The target is an anti-sigma factor antagonist from Streptomyces, possibly just one domain of it.

Target sequence: MGTELHIDVLAGIRPVLVRMRGELDLHTCPEVIAALAPLAALPLEVDLGPLSFLDSSGIGTLLALRADAVRAGGGLRVVACSPLVARTLDVAGCRQVLTGP

Starting minibinder: SELSFDETLDLIEEMLDNSSKRIKKSDFLSEEKKEKLLKQIKDIKEKVKEAKEEGDEEKLKKVKKLFFEFVFNIFNVIQEQKEERRRRQ

The two are predicted to dock like this:
């Protein structure tokens, strides 16, 4: 279906910086899981600034990865996002959970 | 920066519509899983309509809770399908 996501991981620093560009949806969620699940024990900062589309599947994926990260002793925090993505997270009731300390 | 009552409901409805479109087009999800997710979307959209018509803040809170639950459910359904598909390959 033509949706694309590009994930750039700067794993040599702490917190590990993850940058996502493109669309995070039902089709691209597996790429996010594959990239971030192995890093669950590390402190992760996620930059969604270049993300152009985020749907319910994408939000669910981020929440699940954060929950796994917390259980593994790491963390996942969204440190940047567009105003639209921020409103989307707010509406889903998870902006504070994902962007807070 | 804060969304109004109506803007919040409109955005939830838009997100549900986008999810519905992606679910219907999916080659990945089984028909059973599609049907369950689409039913959940339909039920939430009925609550959105009620909240809009009544202007009731309590109904908005309920819609937001149901939408949050949907967000987790769709992730779980995707993982279940991924595991089932892996086993058949």
């Amino acid at each position: 279906m033509g949706t694309e996501l590009h994930i750039d991981v700067l794993a040599g620093i702490r917190p590990v910086l993850v940058r996502m560009r493109g669309e995070l949806d039902l089709h691209t969620c597996p790429e996010v899981i594959a990239a971030l699940a192995p890093l669950a024990a590390l402190p992760l900062e996620v930059d969604l600034g270049p993300l152009s589309f985020l749907d319910s599947s994408g939000i669910g994926t981020l929440l699940a990865l954060r929950a796994d990260a917390v259980r593994a002793g790491g963390g996942l925090r969204v440190v940047a996002c567009s105003p639209l993505v921020a409103r989307t997270l707010d509406v889903a009731g998870c902006r504070q959970v994902l962007t807070g300390p | 920066s804060e969304l109004s009552f109506d803007e919040t409901l409109d955005l939830i409805e838009e997100m549900l519509d986008n999810s519905s479109k992606r679910i219907k087009k999916s080659d990945f999800l089984s028909e059973e899983k599609k049907e369950k997710l689409l039913k959940q979307i339909k039920d939430i959209k009925e609550k959105v309509k009620e909240a809009k018509e009544e202007g009731d803040e309590e109904k908005l809170k309920k819609v937001k809770k149901l939408f949050f639950e949907f967000v987790f459910n769709i992730f779980n359904v995707i993982q279940e399908q991924k595991e089932e598909r892996r086993r058949r390959q």

All structures and binding effects here are computed rather than measured, so they could be mistaken.

## Variant 1: I12K/V71F/F72Y

In the starting binder, I12 on helix 1 rests against target V91. On helix 3, V71 contacts target S56 and I59, and F72 contacts target L63. This variant is predicted to bind much more tightly than the start and becomes the baseline.

K12 hydrogen bonds to the backbone of target V91. F71 keeps the valine's partners and reaches target L63 and A92, while Y72 adds target A64. The phenyl ring probably fills hydrophobic space that valine left open, though the three changes share the credit.

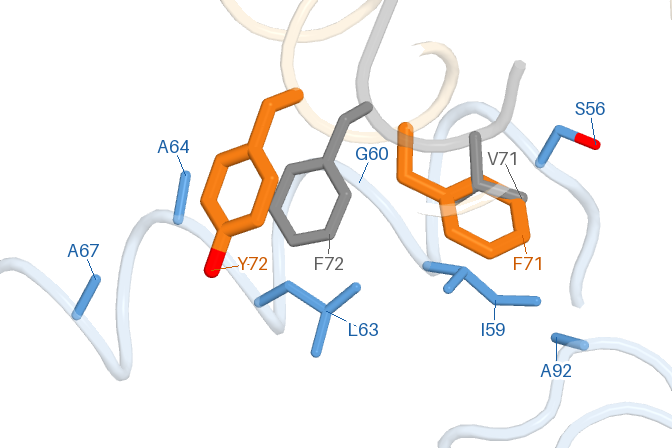
V71F/F72Y beside target S56, I59, L63, A64 and A92, with old side chains gray, new ones orange and target residues blue. Dashes in these pictures mark polar contacts in a single prediction; the text goes by what most predictions agree on, which may be fewer bonds.

## Variant 2: K12I/I74L

Binder K12 hydrogen bonds to the target's V91 backbone, and I74 on helix 3 lies against target S57. In the presence of K12I/I74L, predicted binding appears greatly diminished, so the baseline stands.

No reliable bound structure emerges. Isoleucine's side chain cannot donate a hydrogen bond, which makes K12I a plausible cause, but this pair alone cannot clear I74L.

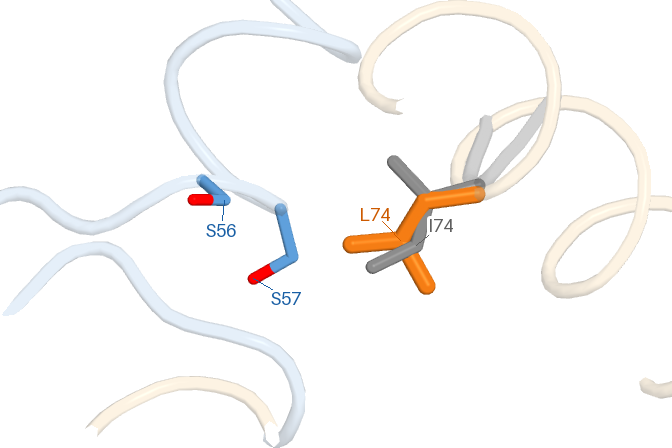
I74L next to target S56 and S57.

## Variant 3: L11N/I23V/K82E

On binder helix 1, L11 contacts target V91 and I23 grazes target L26. K82, on helix 3, brushes target P30, I33 and A34. With these changes, the binder is expected to bind far less tightly, and none is kept.

The complex cannot be modelled with confidence. Asparagine and glutamate both face nonpolar target residues here, and either could be costly, since polar groups give up water on burial and need partners in return.

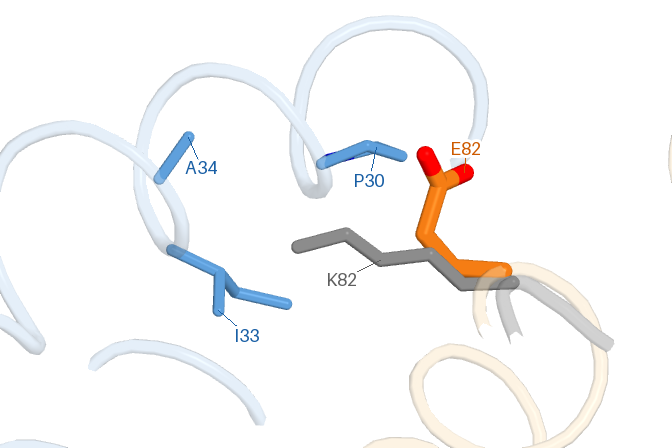
K82E near target P30, I33 and A34, with the variant overlaid on the baseline's pose.

## Variant 4: F68S/F75T

Both rings are on binder helix 3: F68 covers target L63, G93 and C94, and F75 covers target I33, T61 and A64. As a result of F68S/F75T, predicted affinity is lost, and the baseline stays.

S68 makes no lasting contact. T75 hydrogen bonds to the backbone of target G60 and T61 but no longer reaches target I33, and binder Y72 loses its packing too. The new hydrogen bonds apparently cannot repay the loss of so much aromatic surface.

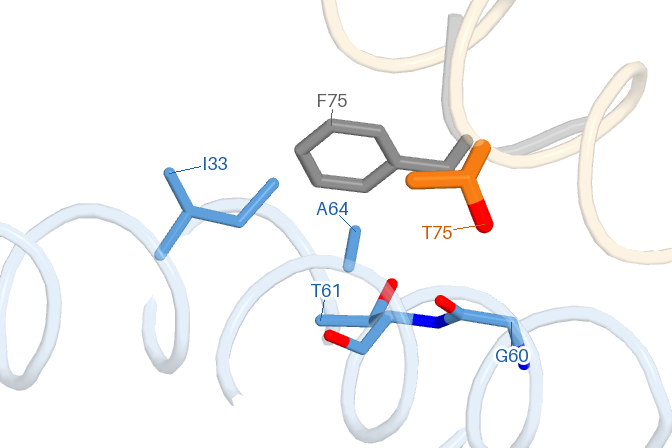
F75T among target I33, G60, T61 and A64.

## Variant 5: L3E/I78E

L3, near the binder's N-terminus, only skims target R87 and V91, while I78 on helix 3 sits on target L26 and C29. The L3E/I78E variant is modelled as binding much less tightly than the baseline and is dropped.

E3 forms no steady contact, despite the nearby arginine. E78 retains target L26 and hydrogen bonds to target S57, but leaves target C29. Binder R22 also switches its salt bridge from target D25 to D55. A carboxylate on a hydrophobic patch is a likely problem, although it isn't tested alone.

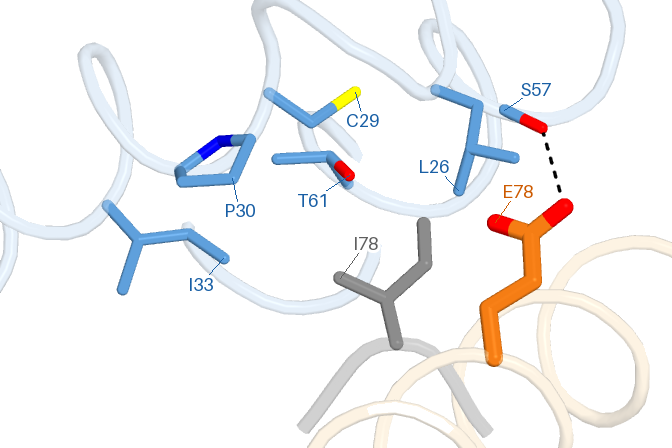
I78E with target L26, C29 and S57.

## Variant 6: K12R/R22F/L29Q

Binder K12 bonds to the target's V91 backbone. R22, on helix 1, pairs with target D25 and leans on F53, and loop residue L29 contacts target L26. Predicted binding appears sharply diminished in the presence of these changes, so the baseline is retained.

There is no dependable pose to inspect. Phenylalanine cannot form a salt bridge, and glutamine makes a hydrophobic contact polar. Either could explain the result, leaving the milder K12R unjudged.

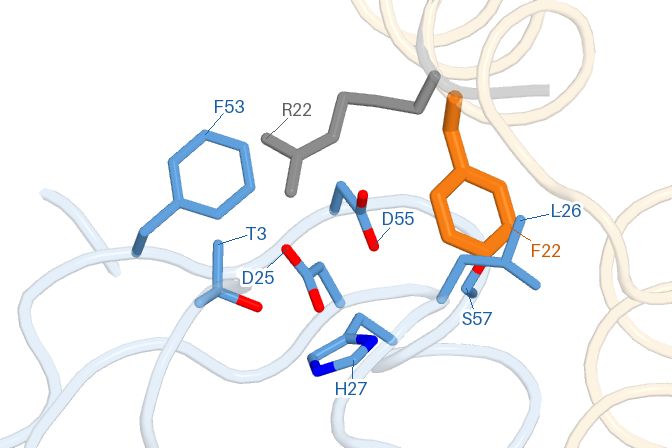
R22F near target D25, F53 and D55, with the variant superimposed on the baseline's pose.

## Variant 7: L11Y/I78Y

Binder L11 rests on target V91, and binder I78 on target L26 and C29. With L11Y/I78Y, the binder is expected to bind much less tightly, and neither tyrosine is kept.

The binding arrangement becomes uncertain. At least one of these sites may fit an aliphatic side chain too snugly to accept a rigid ring with a hydroxyl.

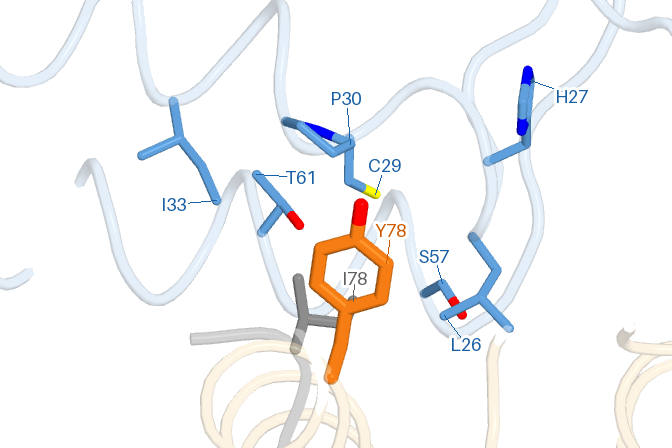
I78Y beside target L26, C29, P30 and I33.

## Variant 8: K12W/F68H

Binder K12 supplies the hydrogen bond to target V91, and F68 lies across target L63, G93 and C94. Much of the predicted affinity is lost as a result of K12W/F68H, leaving the baseline in place.

W12 still bonds to the V91 backbone and also packs against that residue. H68, however, only grazes target A92, and binder Y72 slips off target A64. That points toward F68H: histidine, like serine earlier, seems too small and polar for this patch.

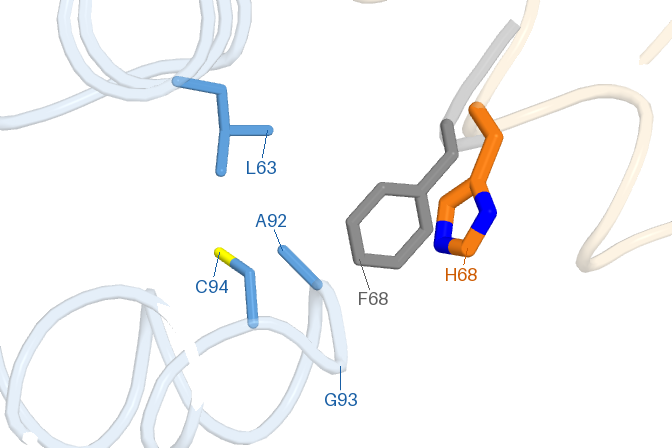
F68H with target L63, A92, G93 and C94.

## Variant 9: L3F/F75Y

Binder L3 has only a glancing contact with target R87 and V91, while F75 sits on target I33, T61 and A64. This variant is predicted to bind more tightly than the baseline and replaces it.

F3 now packs against target R87, and Y75 preserves the old ring's contacts. Aromatic faces often stack well on arginine, so F3 is a reasonable source of the gain, but the tyrosine may contribute too.

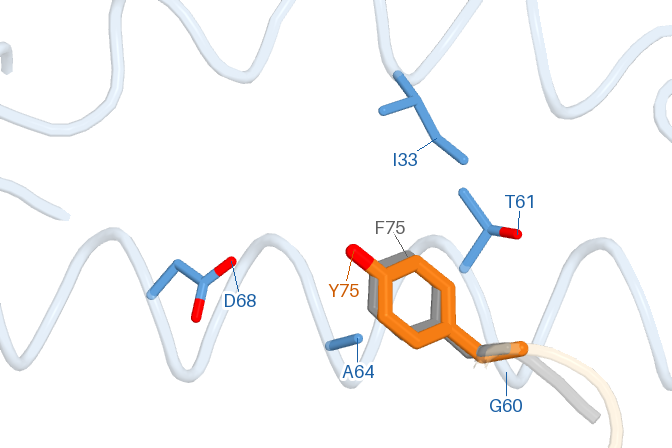
F75Y among target I33, T61, A64 and D68.

## Variant 10: R22Q/F71W

In this baseline, binder R22 forms salt bridges with target E23 and D25 and contacts F53. Binder F71 nestles among target S56, I59, L63 and A92. In the presence of R22Q/F71W, modelled binding appears greatly diminished, and both changes are discarded.

Q22 loses the salt bridges and merely brushes target L26, F53 and D55. W71 keeps the phenylalanine's contacts and adds target G60. Removing the positive charge from an acidic patch is the likelier cause, though crowding by tryptophan remains possible.

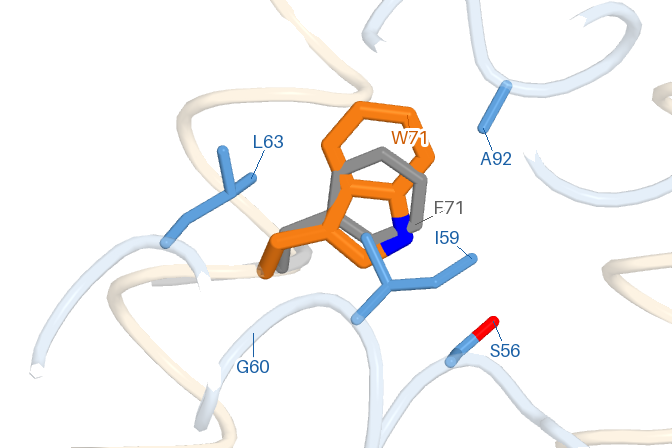
F71W against target S56, I59, G60, L63 and A92.

## Variant 11: S19P/S26H/Y75V

S19 on binder helix 1 hydrogen bonds to target S56, binder loop residue S26 skims target L26 and H27, and binder Y75 covers target I33, T61 and A64. With these changes, far weaker binding is expected, so the baseline holds.

No convincing complex is found. Proline could disrupt helix 1, and valine, like threonine before it, probably spans too little of the surface under position 75. The histidine's role can't be separated out.

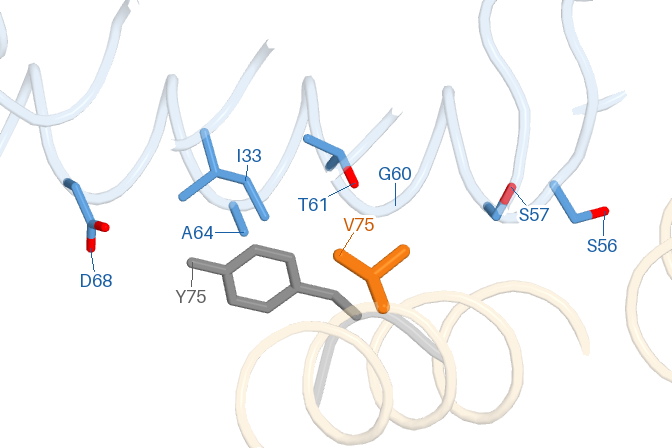
Y75V near target I33, T61 and A64, with the variant placed on the baseline's pose.

## Variant 12: K12I/S19A

Binder K12 and S19 hydrogen bond to the target's V91 backbone and S56, respectively. As a result of K12I/S19A, a large amount of predicted affinity is lost, and the baseline is unchanged.

Both bonds disappear, and the new side chains hardly reach their partners. Binder M15 also leaves target I59 and A92, despite added packing by binder F3 and F28. K12I is common to this loss and variant 2, which suggests its missing hydrogen bond matters.

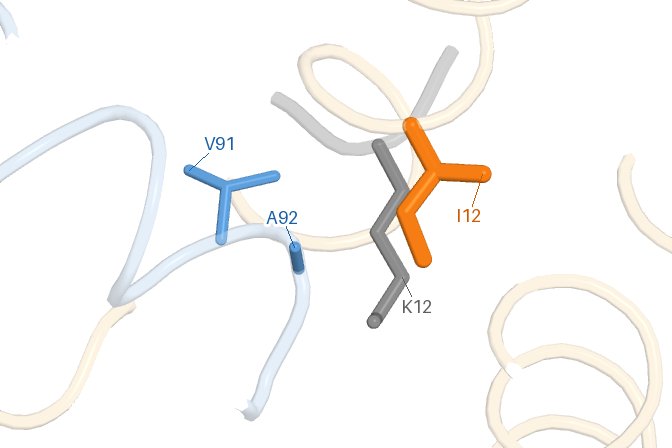
K12I beside target V91 and A92.

## Variant 13: S19A/K82M

Binder S19 bonds to target S56, and K82 just reaches target P30 and I33. The S19A/K82M variant is computed to bind more tightly and becomes the new baseline.

A19 again gives up the hydrogen bond, but M82 settles onto target P30 and I33. Methionine offers similar reach to lysine without the charge, which plausibly suits these nonpolar residues. Binder R22 also trades a salt bridge with target E23 for one with D55. Since S19A can be accommodated, K12I looks more responsible for the previous result.

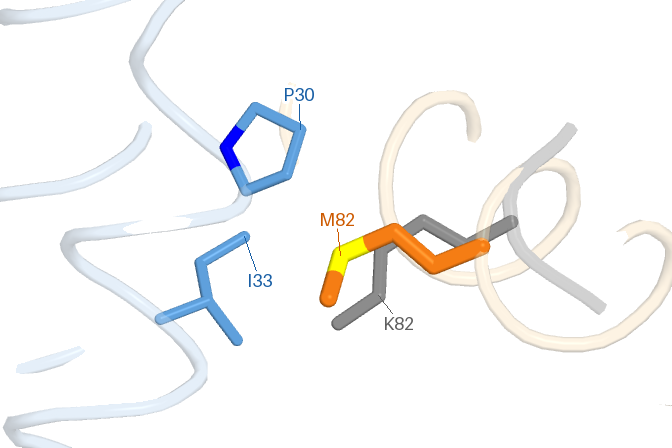
K82M against target P30 and I33.

## Variant 14: I23V/D43H

Binder I23 grazes target L26, and D43 on helix 2 has no consistent target contact. In the presence of I23V/D43H, predicted binding appears essentially unaffected, and the baseline stays.

V23 grazes the same leucine and H43 remains unengaged, so both positions seem peripheral. This shifts suspicion in variant 3 toward L11N or K82E.

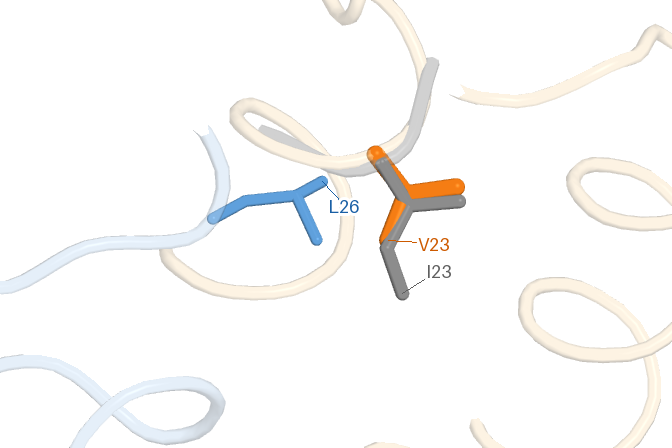
I23V next to target L26.

## Variant 15: F28L/I74L

Binder loop residue F28 contacts target P30, and I74 rests on target S56 and S57. With F28L/I74L, the binder is expected to bind about as tightly, and the changes aren't carried forward.

L28 only brushes target L26, while L74 retains target S56. The lost contacts seem to count for little, and tolerance of I74L further implicates K12I in variant 2.

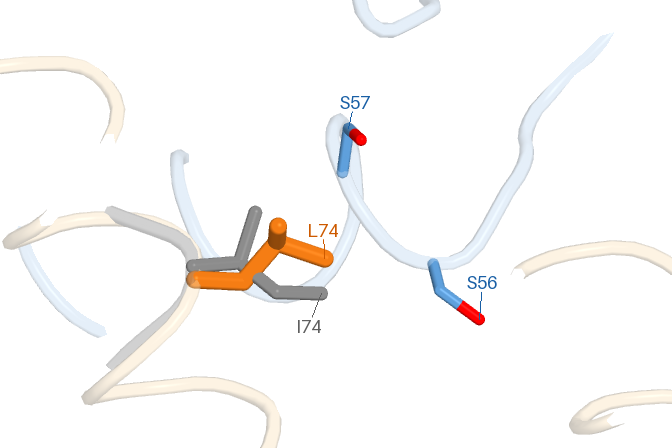
I74L alongside target S56 and S57.

## Variant 16: R22K/S26G/F70Q

Binder R22 contacts target F53 and forms a salt bridge with D55. Binder S26 skims target L26, and F70 on helix 3 skims target S56. As a result of these changes, predicted affinity drops steeply, so the baseline is kept.

No trustworthy pose remains, and the contacts don't settle why. Lysine keeps the charge but lacks arginine's broad, flat hydrogen-bonding group. Alternatively, glycine could loosen the loop, or losing F70 could weaken the binder's own fold.

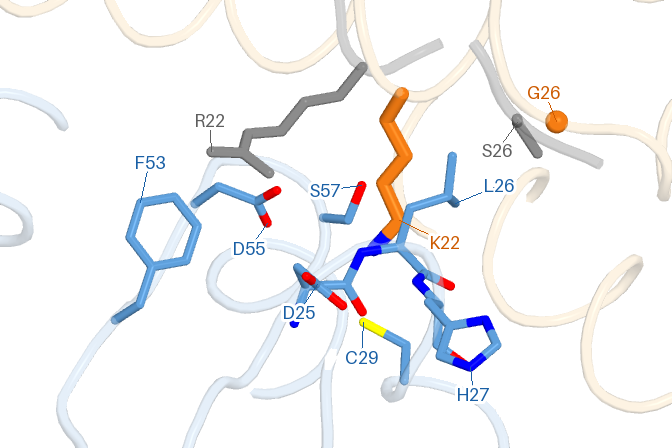
R22K/S26G near target D25, L26, F53 and D55, with the variant overlaid on the baseline's pose.

## What the predictions favor

The best design is variant 13, carrying L3F/I12K/S19A/V71F/F72Y/F75Y/K82M. It is predicted to bind much more tightly than the start, with a confidently modelled interface.

Final sequence: SEFSFDETLDLKEEMLDNASKRIKKSDFLSEEKKEKLLKQIKDIKEKVKEAKEEGDEEKLKKVKKLFFEFFYNIYNVIQEQMEERRRRQ

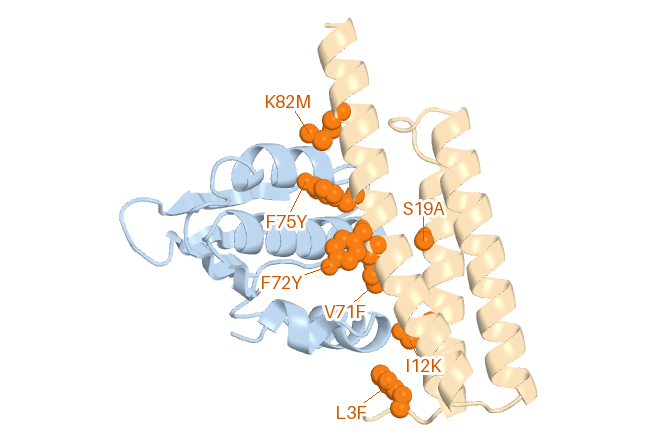
The final complex, with the target pale blue, the binder pale orange and side chains that differ from the start as orange spheres.

The predictions favor an aromatic face on binder helix 3. F68, F71, Y72 and Y75 cover the target helix bearing I59, L63 and A64, and in the final model Y75 also hydrogen bonds to target D68. Further along, aliphatic side chains fit: I78 on target L26 and C29, and M82 on target P30 and I33.

Around target V91, the models favor nonpolar packing from binder L11 and M15, a ring at position 3 that also meets target R87, and a hydrogen bond donor such as lysine at 12. Arginine at binder position 22 suits target F53 and the acidic residues around it. Binder positions 19, 23, 28, 43 and 74 tolerate at least one substitution.

The changes to avoid, all inferred from variants with several changes, are small or polar replacements for the rings at 68 and 75, glutamate at 78 or 82, asparagine at 11, tyrosines at 11 and 78 together, isoleucine at 12, proline within helix 1, and replacement of R22.